Engineer: The target is a DUF6894 domain-containing protein from Caulobacter flavus, possibly just one domain of it: MCSRLSQELRVALYFFHTETADSLADEDGVELPSCIAACEMAIKVAGELMRDGASTFWATRPWKVTVTDGKGLILLEIEICGYAAPAFPH

The starting minibinder is: EDLRELLRALMAYYDAAFRARKRSKKGQEGEEAAEAEEETEETIRAIHKLIIKLIIEYALNDA

This is the structural model for those sequences.
Amino acid sequence: MCSRLSQELRVALYFFHTETADSLADEDGVELPSCIAACEMAIKVAGELMRDGASTFWATRPWKVTVTDGKGLILLEIEICGYAAPAFPH
Amino acid sequence: EDLRELLRALMAYYDAAFRARKRSKKGQEGEEAAEAEEETEETIRAIHKLIIKLIIEYALNDA
């Protein structure tokens, strides 16, 4: 495919798959103007999960957000882990 | 504020549904267990999907 495709908007569907207590494949996708926008969206998804799911994180970790294109090609992955130090009281 | 409270409530429901699934798997055998497990799985997935959908919509409006 020639670079003439640069005349077309690079709005594409990006899929945000999340793994917490279970795995959820994103079947709907999100139209975004670039891979950079998809990366930022993945960060926002991870951030909101951490913010509002703080009480469940330690029982369900690690969490992962995976971004794929419409062909299933993995573009990026964010894995969220945490480890308590030996000094941490239980 | 209201959206954040909704997300927090949904995360709590998600955790409760997951814990119910673990209890069902651990202590059950038979036909009733199979139907209850399937309904629990659909509930967990539905809540998870709603959580992600709301987060994405929130982020899109913020962009």
């Amino acid at each position: 495919m020639c670079s003439r495709l640069s005349q077309e908007l690079r709005v594409a569907l990006y899929f945000f798959h999340t793994e917490t207590a279970d795995s959820l494949a994103d079947e709907d996708g999100v139209e975004l103007p670039s891979c950079i926008a998809a990366c930022e969206m993945a960060i926002k998804v991870a951030g909101e999960l951490m913010r509002d799911g703080a009480s469940t994180f330690w029982a369900t970790r690690p969490w992962k957000v995976t971004v794929t294109d419409g062909k299933g090609l993995i573009l990026l992955e964010i894995e969220i882990c945490g480890y308590a130090a030996p000094a941490f009281p239980h | 504020e209201d959206l954040r409270e909704l997300l927090r409530a949904l995360m709590a429901y998600y955790d409760a549904a997951f814990r119910a699934r673990k209890r069902s798997k651990k202590g059950q055998e038979g036909e009733e267990a199979a139907e209850a497990e399937e309904e629990t799985e659909e509930t967990i997935r539905a809540i998870h999907k709603l959580i992600i959908k709301l987060i994405i919509e929130y982020a899109l409006n913020d962009a």

How does it sit on the target?

Analyst: It has two helices, but no reliable placement on the target, so its contacts can't be named. All structures and binding outcomes here are computed, and none has been measured.

Engineer: The first step makes Met11Lys and Tyr14Ser in the binder's first helix. Tell me plainly whether they help or harm binding.

Analyst: They harm predicted binding, so the start remains the running best. The placement is still uncertain, leaving no contacts to explain the loss or single out either replacement.

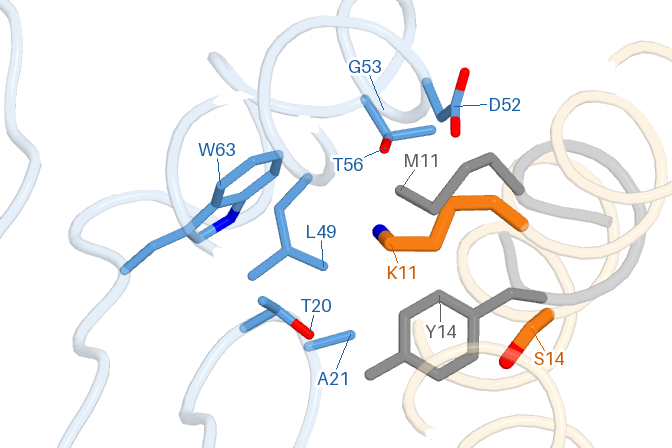
Met11Lys and Tyr14Ser, with old side chains gray, new ones orange, and target residues including Thr20, Ala21 and Asp52 blue. Only one of the repeated predictions is pictured each time, with dashes for its possible hydrogen bonds; the description keeps to bonds found in a majority of the models.

Engineer: Following Tyr58Leu, at a second-helix position with no known partner, how does the binder compare with the running best?

Analyst: It is predicted to bind comparably and still has no settled position. Tyr58 stays.

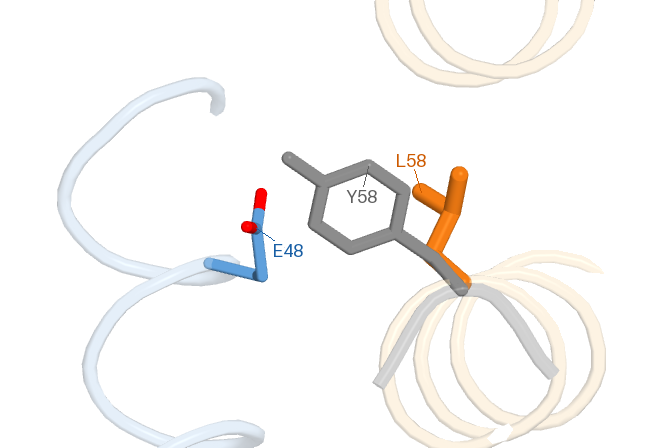
Tyr58Leu beside target Glu48.

Engineer: Do Arg4Leu and Leu7Ile, early in the first helix and also without assignable contacts, improve binding?

Analyst: No, the prediction is roughly neutral. The docking remains too uncertain to interpret, and neither is kept.

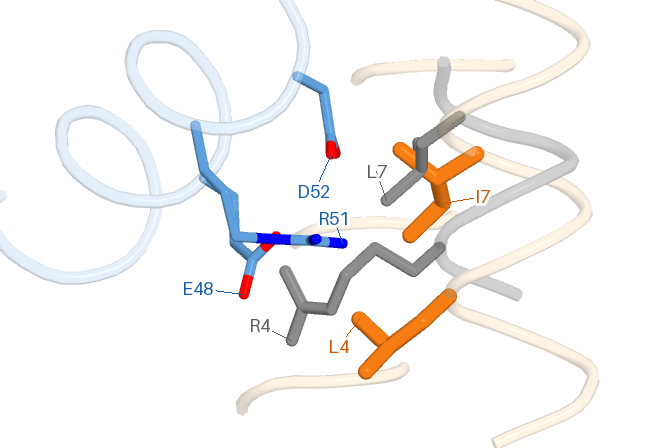
Arg4Leu and Leu7Ile with target Glu48, Arg51 and Asp52.

Engineer: Sort Phe18Ile, further along that unplaced helix, into stronger binder, weaker binder or no change.

Analyst: Stronger binder, as modelled, and the new running best. The binder now takes a definite position, with Ile18 against target Ala21. A smaller, branched hydrophobe may fit where the ring could not, though there are no earlier contacts to compare.

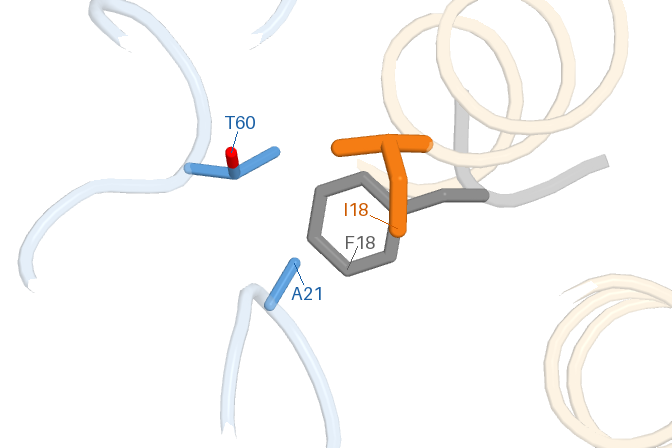
Phe18Ile with target Ala21 and Thr60.

Engineer: Binder Ala59, in the second helix, rests against target Met41 and Lys44. Would Ala59Ser be a gain or a loss?

Analyst: Neither one, by prediction. Serine keeps the same neighbors, and its hydroxyl apparently adds nothing useful. Alanine stays.

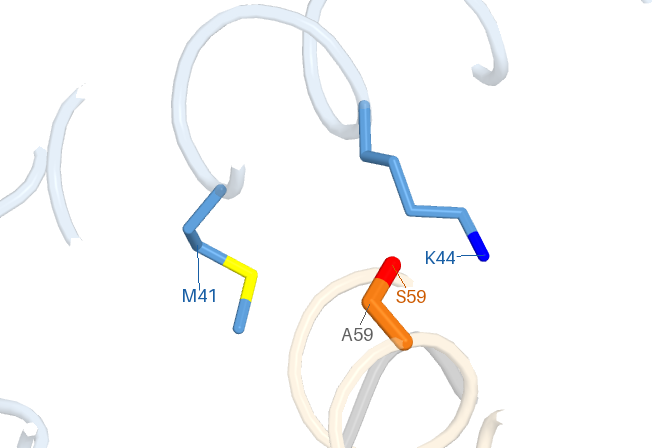
Ala59Ser with target Met41 and Lys44.

Engineer: How does Ala59Asn, facing those same target residues, change affinity?

Analyst: It probably leaves predicted affinity unchanged, so it isn't adopted. Asparagine also meets target Met41 and Lys44, suggesting that this spot tolerates small polar groups without rewarding them.

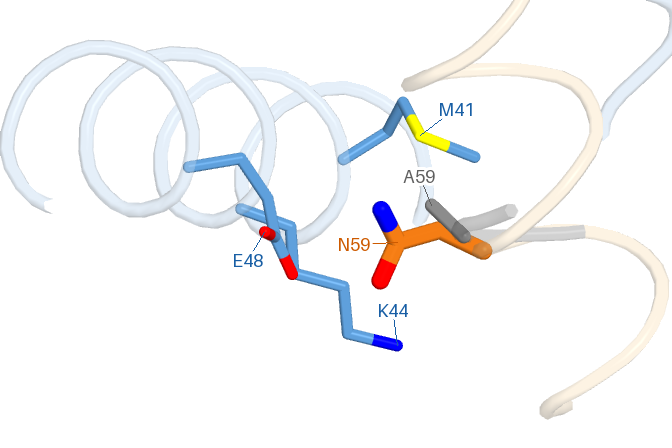
Ala59Asn with target Met41, Lys44 and Glu48.

Engineer: Binder Tyr58 lies against target Glu48, and Ala59 against Met41 and Lys44. Do Tyr58Leu and Ala59Ile together help or harm?

Analyst: They help predicted binding, and both carry forward. Leu58 has no lasting contact, while Ile59 adds target Val45 and Glu48 to alanine's partners. Elsewhere, binder Lys53 gains a salt bridge to target Asp28, and binder Asp15 stops packing against target Thr56. Isoleucine plausibly covers the target helix better, but Tyr58Leu was tried alone only before the binder had a settled position, so the credit stays shared.

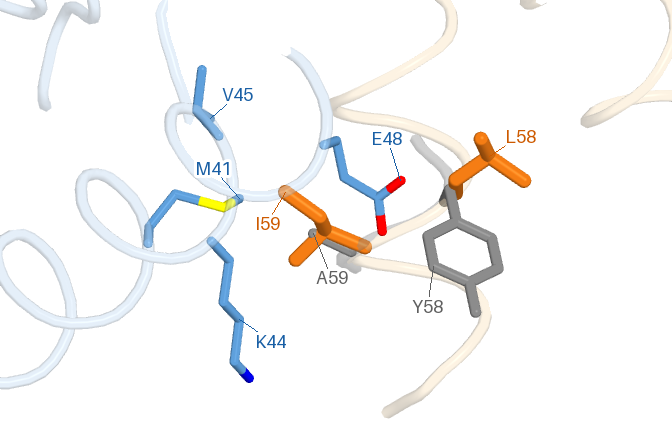
Ala59Ile and Tyr58Leu with target Met41, Lys44, Val45 and Glu48.

Engineer: Binder Arg45, in the second helix, just grazes target Asp22 and Leu24. How does Arg45Val compare with the running best?

Analyst: Computed binding is comparable, so arginine stays. Valine settles against target Asp22, but binder Tyr14 loses its packing with target Ala21, perhaps an even trade.

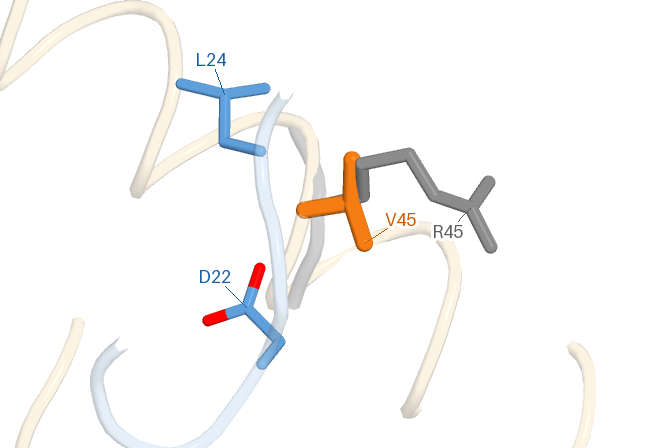
Arg45Val with target Asp22 and Leu24.

Engineer: Binder Met11 touches target Asp52 and Gly53, while second-helix Ala36 has no regular partner. Do Met11Phe and Ala36Glu improve binding?

Analyst: No, they are predicted to be roughly neutral, and neither is kept. Phe11 additionally reaches target Leu49, and Glu36 stays off the interface. Binder Ile56 picks up target Met41, but the salt bridge to target Asp28 disappears, possibly offsetting the added packing.

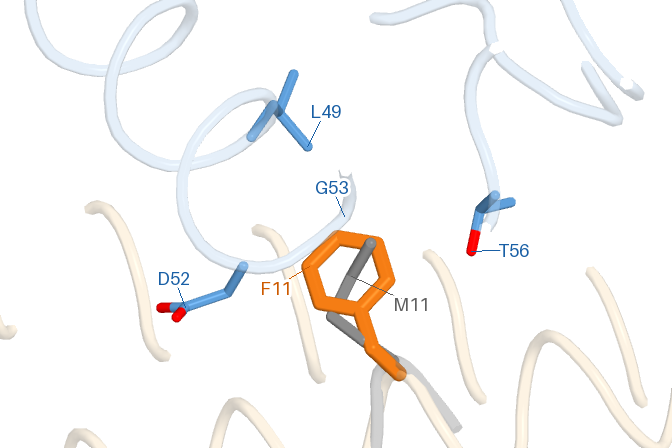
Met11Phe with target Leu49, Asp52, Gly53 and Thr56.

Engineer: Binder Ile52, in the second helix, sits against target Thr18, Leu24 and Leu49. Is Ile52Leu stronger, weaker or no change?

Analyst: No change in predicted binding, so Ile52 remains. Leucine keeps target Leu24 and exchanges the others for Asp26. The same bulk in another shape seems merely to shift the packing.

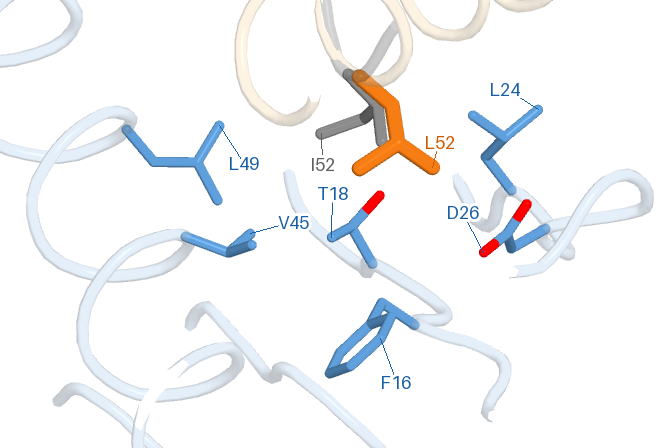
Ile52Leu with target residues including Thr18, Leu24, Asp26 and Leu49.

Engineer: Binder Met11 still lies over target Asp52 and Gly53. Would Met11Trp be a gain or a loss?

Analyst: A predicted gain, and it joins the running best. Trp11 keeps those partners and adds target Leu49, Thr56 and Trp63. Glycine leaves room on a helix surface, and the broad indole probably fills it better than methionine or phenylalanine. Binder Ile18 and Ile56 also gain target Thr60 and Met41, respectively, although binder Tyr14 leaves target Thr56 and the salt bridge to target Asp28 is lost.

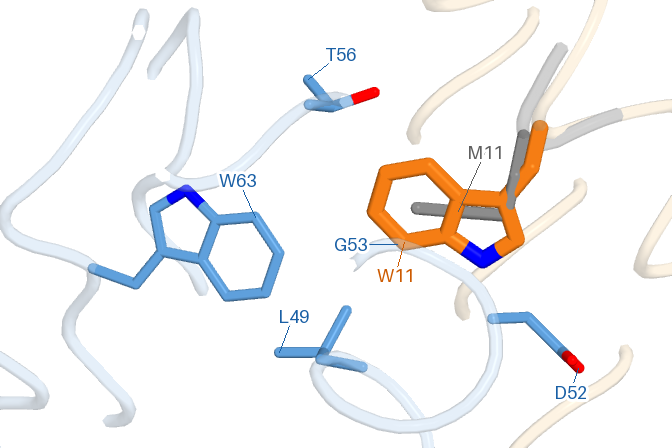
Met11Trp with target Leu49, Asp52, Gly53, Thr56 and Trp63.

Engineer: On the binder's second helix, Ile52 now meets target Thr18 and Leu24, and Ile56 meets target Val30 and Met41. How do Ile52Thr and Ile56Phe change affinity?

Analyst: It is expected to stay about the same, and both isoleucines remain. Thr52 holds the same partners, while Phe56 also spreads onto target Phe16, Asp26 and Val45. That wider contact may add little, or the more polar threonine may cancel it.

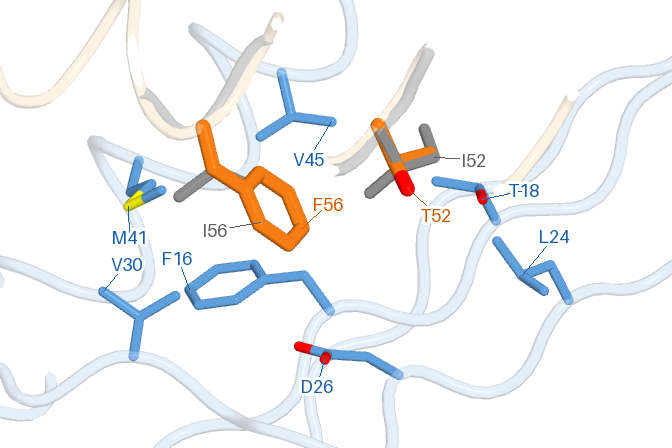
Ile56Phe and Ile52Thr with target residues including Phe16, Thr18, Leu24 and Val30.

Engineer: Binder Ile44, in the second helix, leans on target Asp22, and Ala63 in the binder's tail has no stable contact. Do Ile44Leu and Ala63Gln help or harm?

Analyst: They help, by prediction, and both are kept. Leu44 only brushes target Asp22 and Gln63 stays free, but binder Arg45 gains a backbone hydrogen bond with that aspartate. Looser packing may make room for the bond, though neither replacement is tested alone.

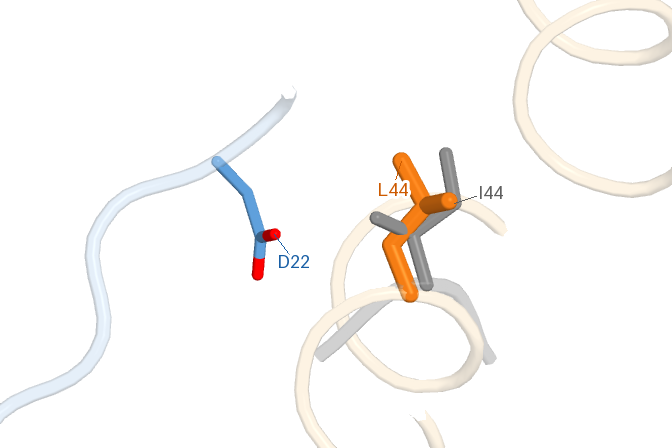
Ile44Leu beside target Asp22.

Engineer: In the binder's first helix, Leu7 skims target Asp52, and Asp15 hydrogen-bonds to target Thr56. Following Leu7Ile and Asp15Ser, how does binding compare?

Analyst: It is modelled as comparable, so the running best stands. Ile7 sits more firmly on target Asp52, and Ser15 preserves the hydrogen bond, suggesting that the bond needs no charge. Binder Leu58 gains target Glu48, while binder Ile18 loses target Thr60.

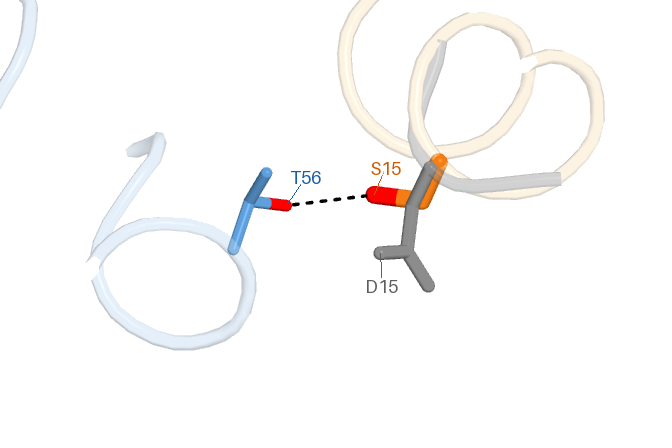
Asp15Ser beside target Thr56.

Engineer: Binder Tyr13 and Glu42, one on each helix, have no consistent contact with the target. Do Tyr13Arg and Glu42Ala improve binding?

Analyst: No, the computed effect is roughly neutral, and they are dropped. Neither new side chain engages the target, which probably explains why the shift in charge matters little.

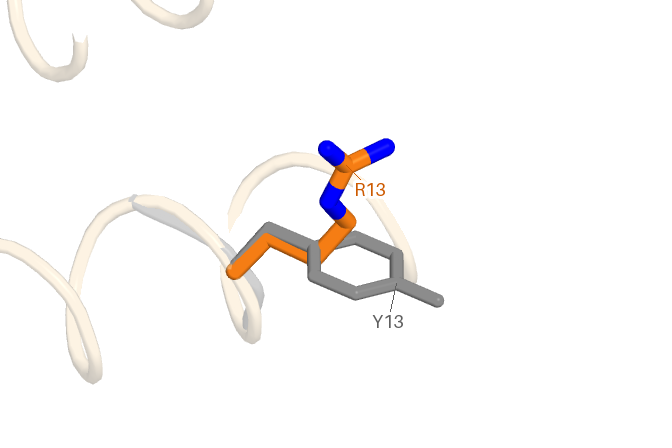
Tyr13Arg, with no target residue near enough to draw.

Engineer: Binder Asp2, in the first helix, is off the interface like Tyr13. Which bin takes Asp2Tyr with Tyr13Arg: stronger, weaker or no change?

Analyst: No change is predicted, and neither carries forward. Both positions remain clear of the target, presumably exposed to solvent.

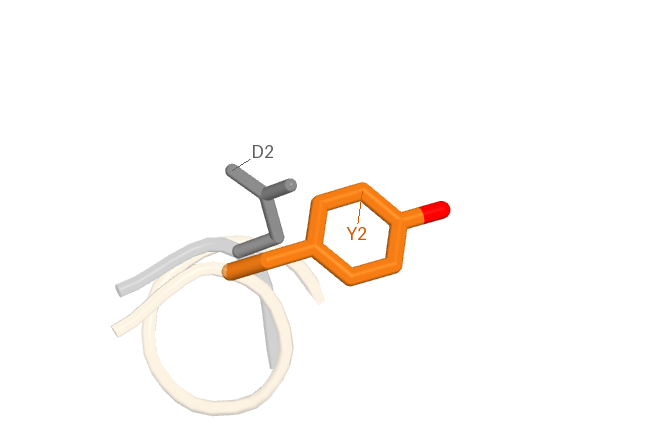
Asp2Tyr, with no target residue within drawing range.

Engineer: Binder Arg4 forms a salt bridge with target Glu48 and lies against the like-charged Arg51. Binder Tyr14 hydrogen-bonds to target Thr20, Asp22 and the backbone of Ala21, on which it also rests. Would Arg4His with Tyr14Ala be a gain or a loss?

Analyst: A large predicted loss, so the running best is unchanged. The binder no longer has a dependable placement. Alanine cannot supply tyrosine's hydrogen bonds, and the shorter, mostly uncharged histidine is a poor salt-bridge partner. Either could be responsible, or both.

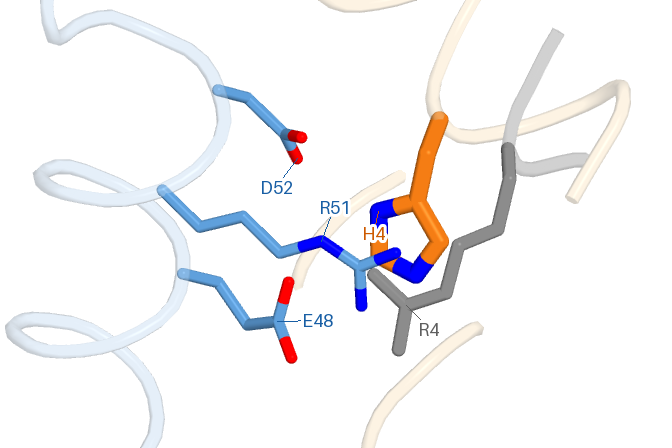
Arg4His with target Glu48, Arg51 and Asp52.

Engineer: Binder Trp11 covers target Leu49, Asp52, Gly53, Thr56 and Trp63, while binder Ile59 covers target Met41, Lys44, Val45 and Glu48. How do Trp11Gln and Ile59Met change affinity?

Analyst: They are expected to lower it sharply, and aren't kept. Gln11 retains only target Asp52, and Met59 loses target Val45. Binder Tyr14 loses its hydrogen bonds to target Thr20 and Ala21, and binder Arg4 its packing with target Arg51, although binder Ile52 gains target Leu49. Removing the indole may loosen the first helix's hold, but methionine's share can't be separated.

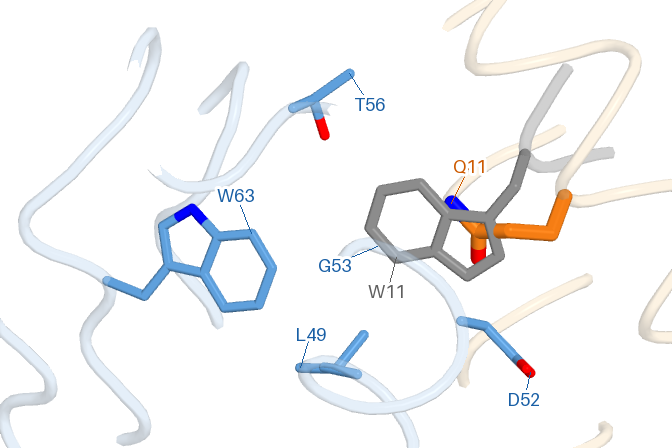
Trp11Gln with target Leu49, Asp52, Gly53, Thr56 and Trp63.

Engineer: In the binder's second helix, Ile55 contacts target Val45, Glu48 and Leu49, and Leu60 contacts target Val30 and Met41. Do Ile55Val and Leu60Val help or harm?

Analyst: Neither, really, in the predictions, so they are left out. Val55 loses target Leu49, and Val60 is left just grazing target Met41. Binder Ile52 picks up target Leu49, which may partly compensate.

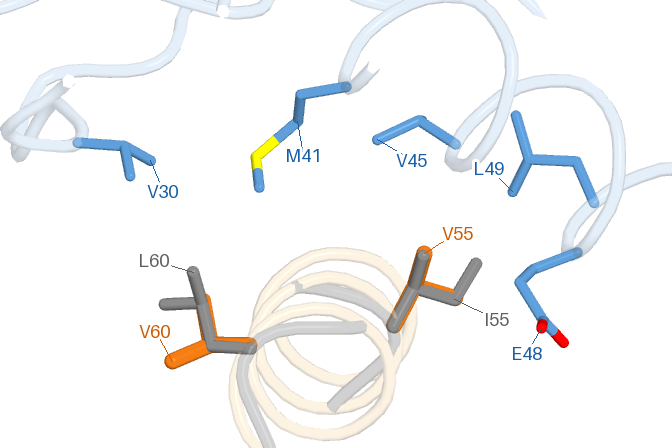
Ile55Val and Leu60Val with target Val30, Met41, Val45, Glu48 and Leu49.

Engineer: Which design is best overall?

Analyst: The one carrying Met11Trp, Phe18Ile, Ile44Leu, Tyr58Leu, Ala59Ile and Ala63Gln. It is predicted to bind far better than the start, with a confidently modelled interface. Its sequence is: EDLRELLRALWAYYDAAIRARKRSKKGQEGEEAAEAEEETEETLRAIHKLIIKLIIELILNDQ

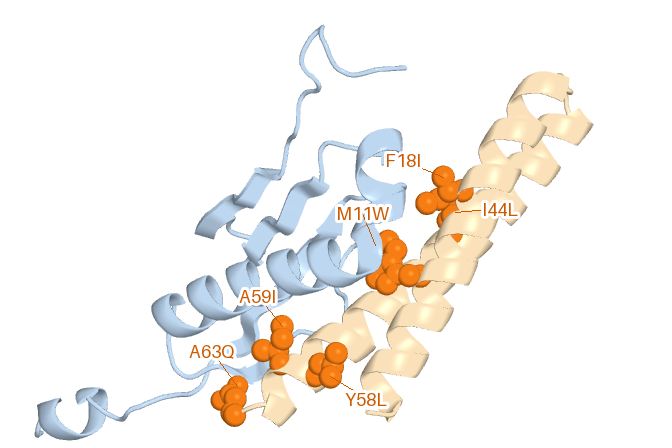
The final complex, with the target pale blue, the binder pale orange, and side chains that differ from the start as orange spheres.

Engineer: What does this target want from a binder?

Analyst: On the binder's first helix, the predictions favor tryptophan at 11, spanning the patch around target Gly53 and Trp63, and isoleucine at 18, against target Ala21 and Thr60. Each helps as a single replacement. They also favor keeping binder Tyr14 for its hydrogen bonds to the target loop and binder Arg4 for its salt bridge to target Glu48. At binder position 15, aspartate or serine can bond to target Thr56.

On the second helix, they favor a hydrophobic face at 52, 55, 56, 59 and 60, covering target Leu24, Val30 and the helix from Met41 to Leu49. Isoleucine at 59 reaches target Val45 where the other side chains tried do not. Polar contacts accompany this face: binder Arg45 and His48 hydrogen-bond to target Asp22, and binder Lys53 again pairs with target Asp28 in the final model.

Extra bulk or modest trimming elsewhere on that face brings no predicted gain, nor do the replacements at binder positions 2, 13 and 42. The predictions argue most against giving up Arg4 with Tyr14, or Trp11 with Ile59.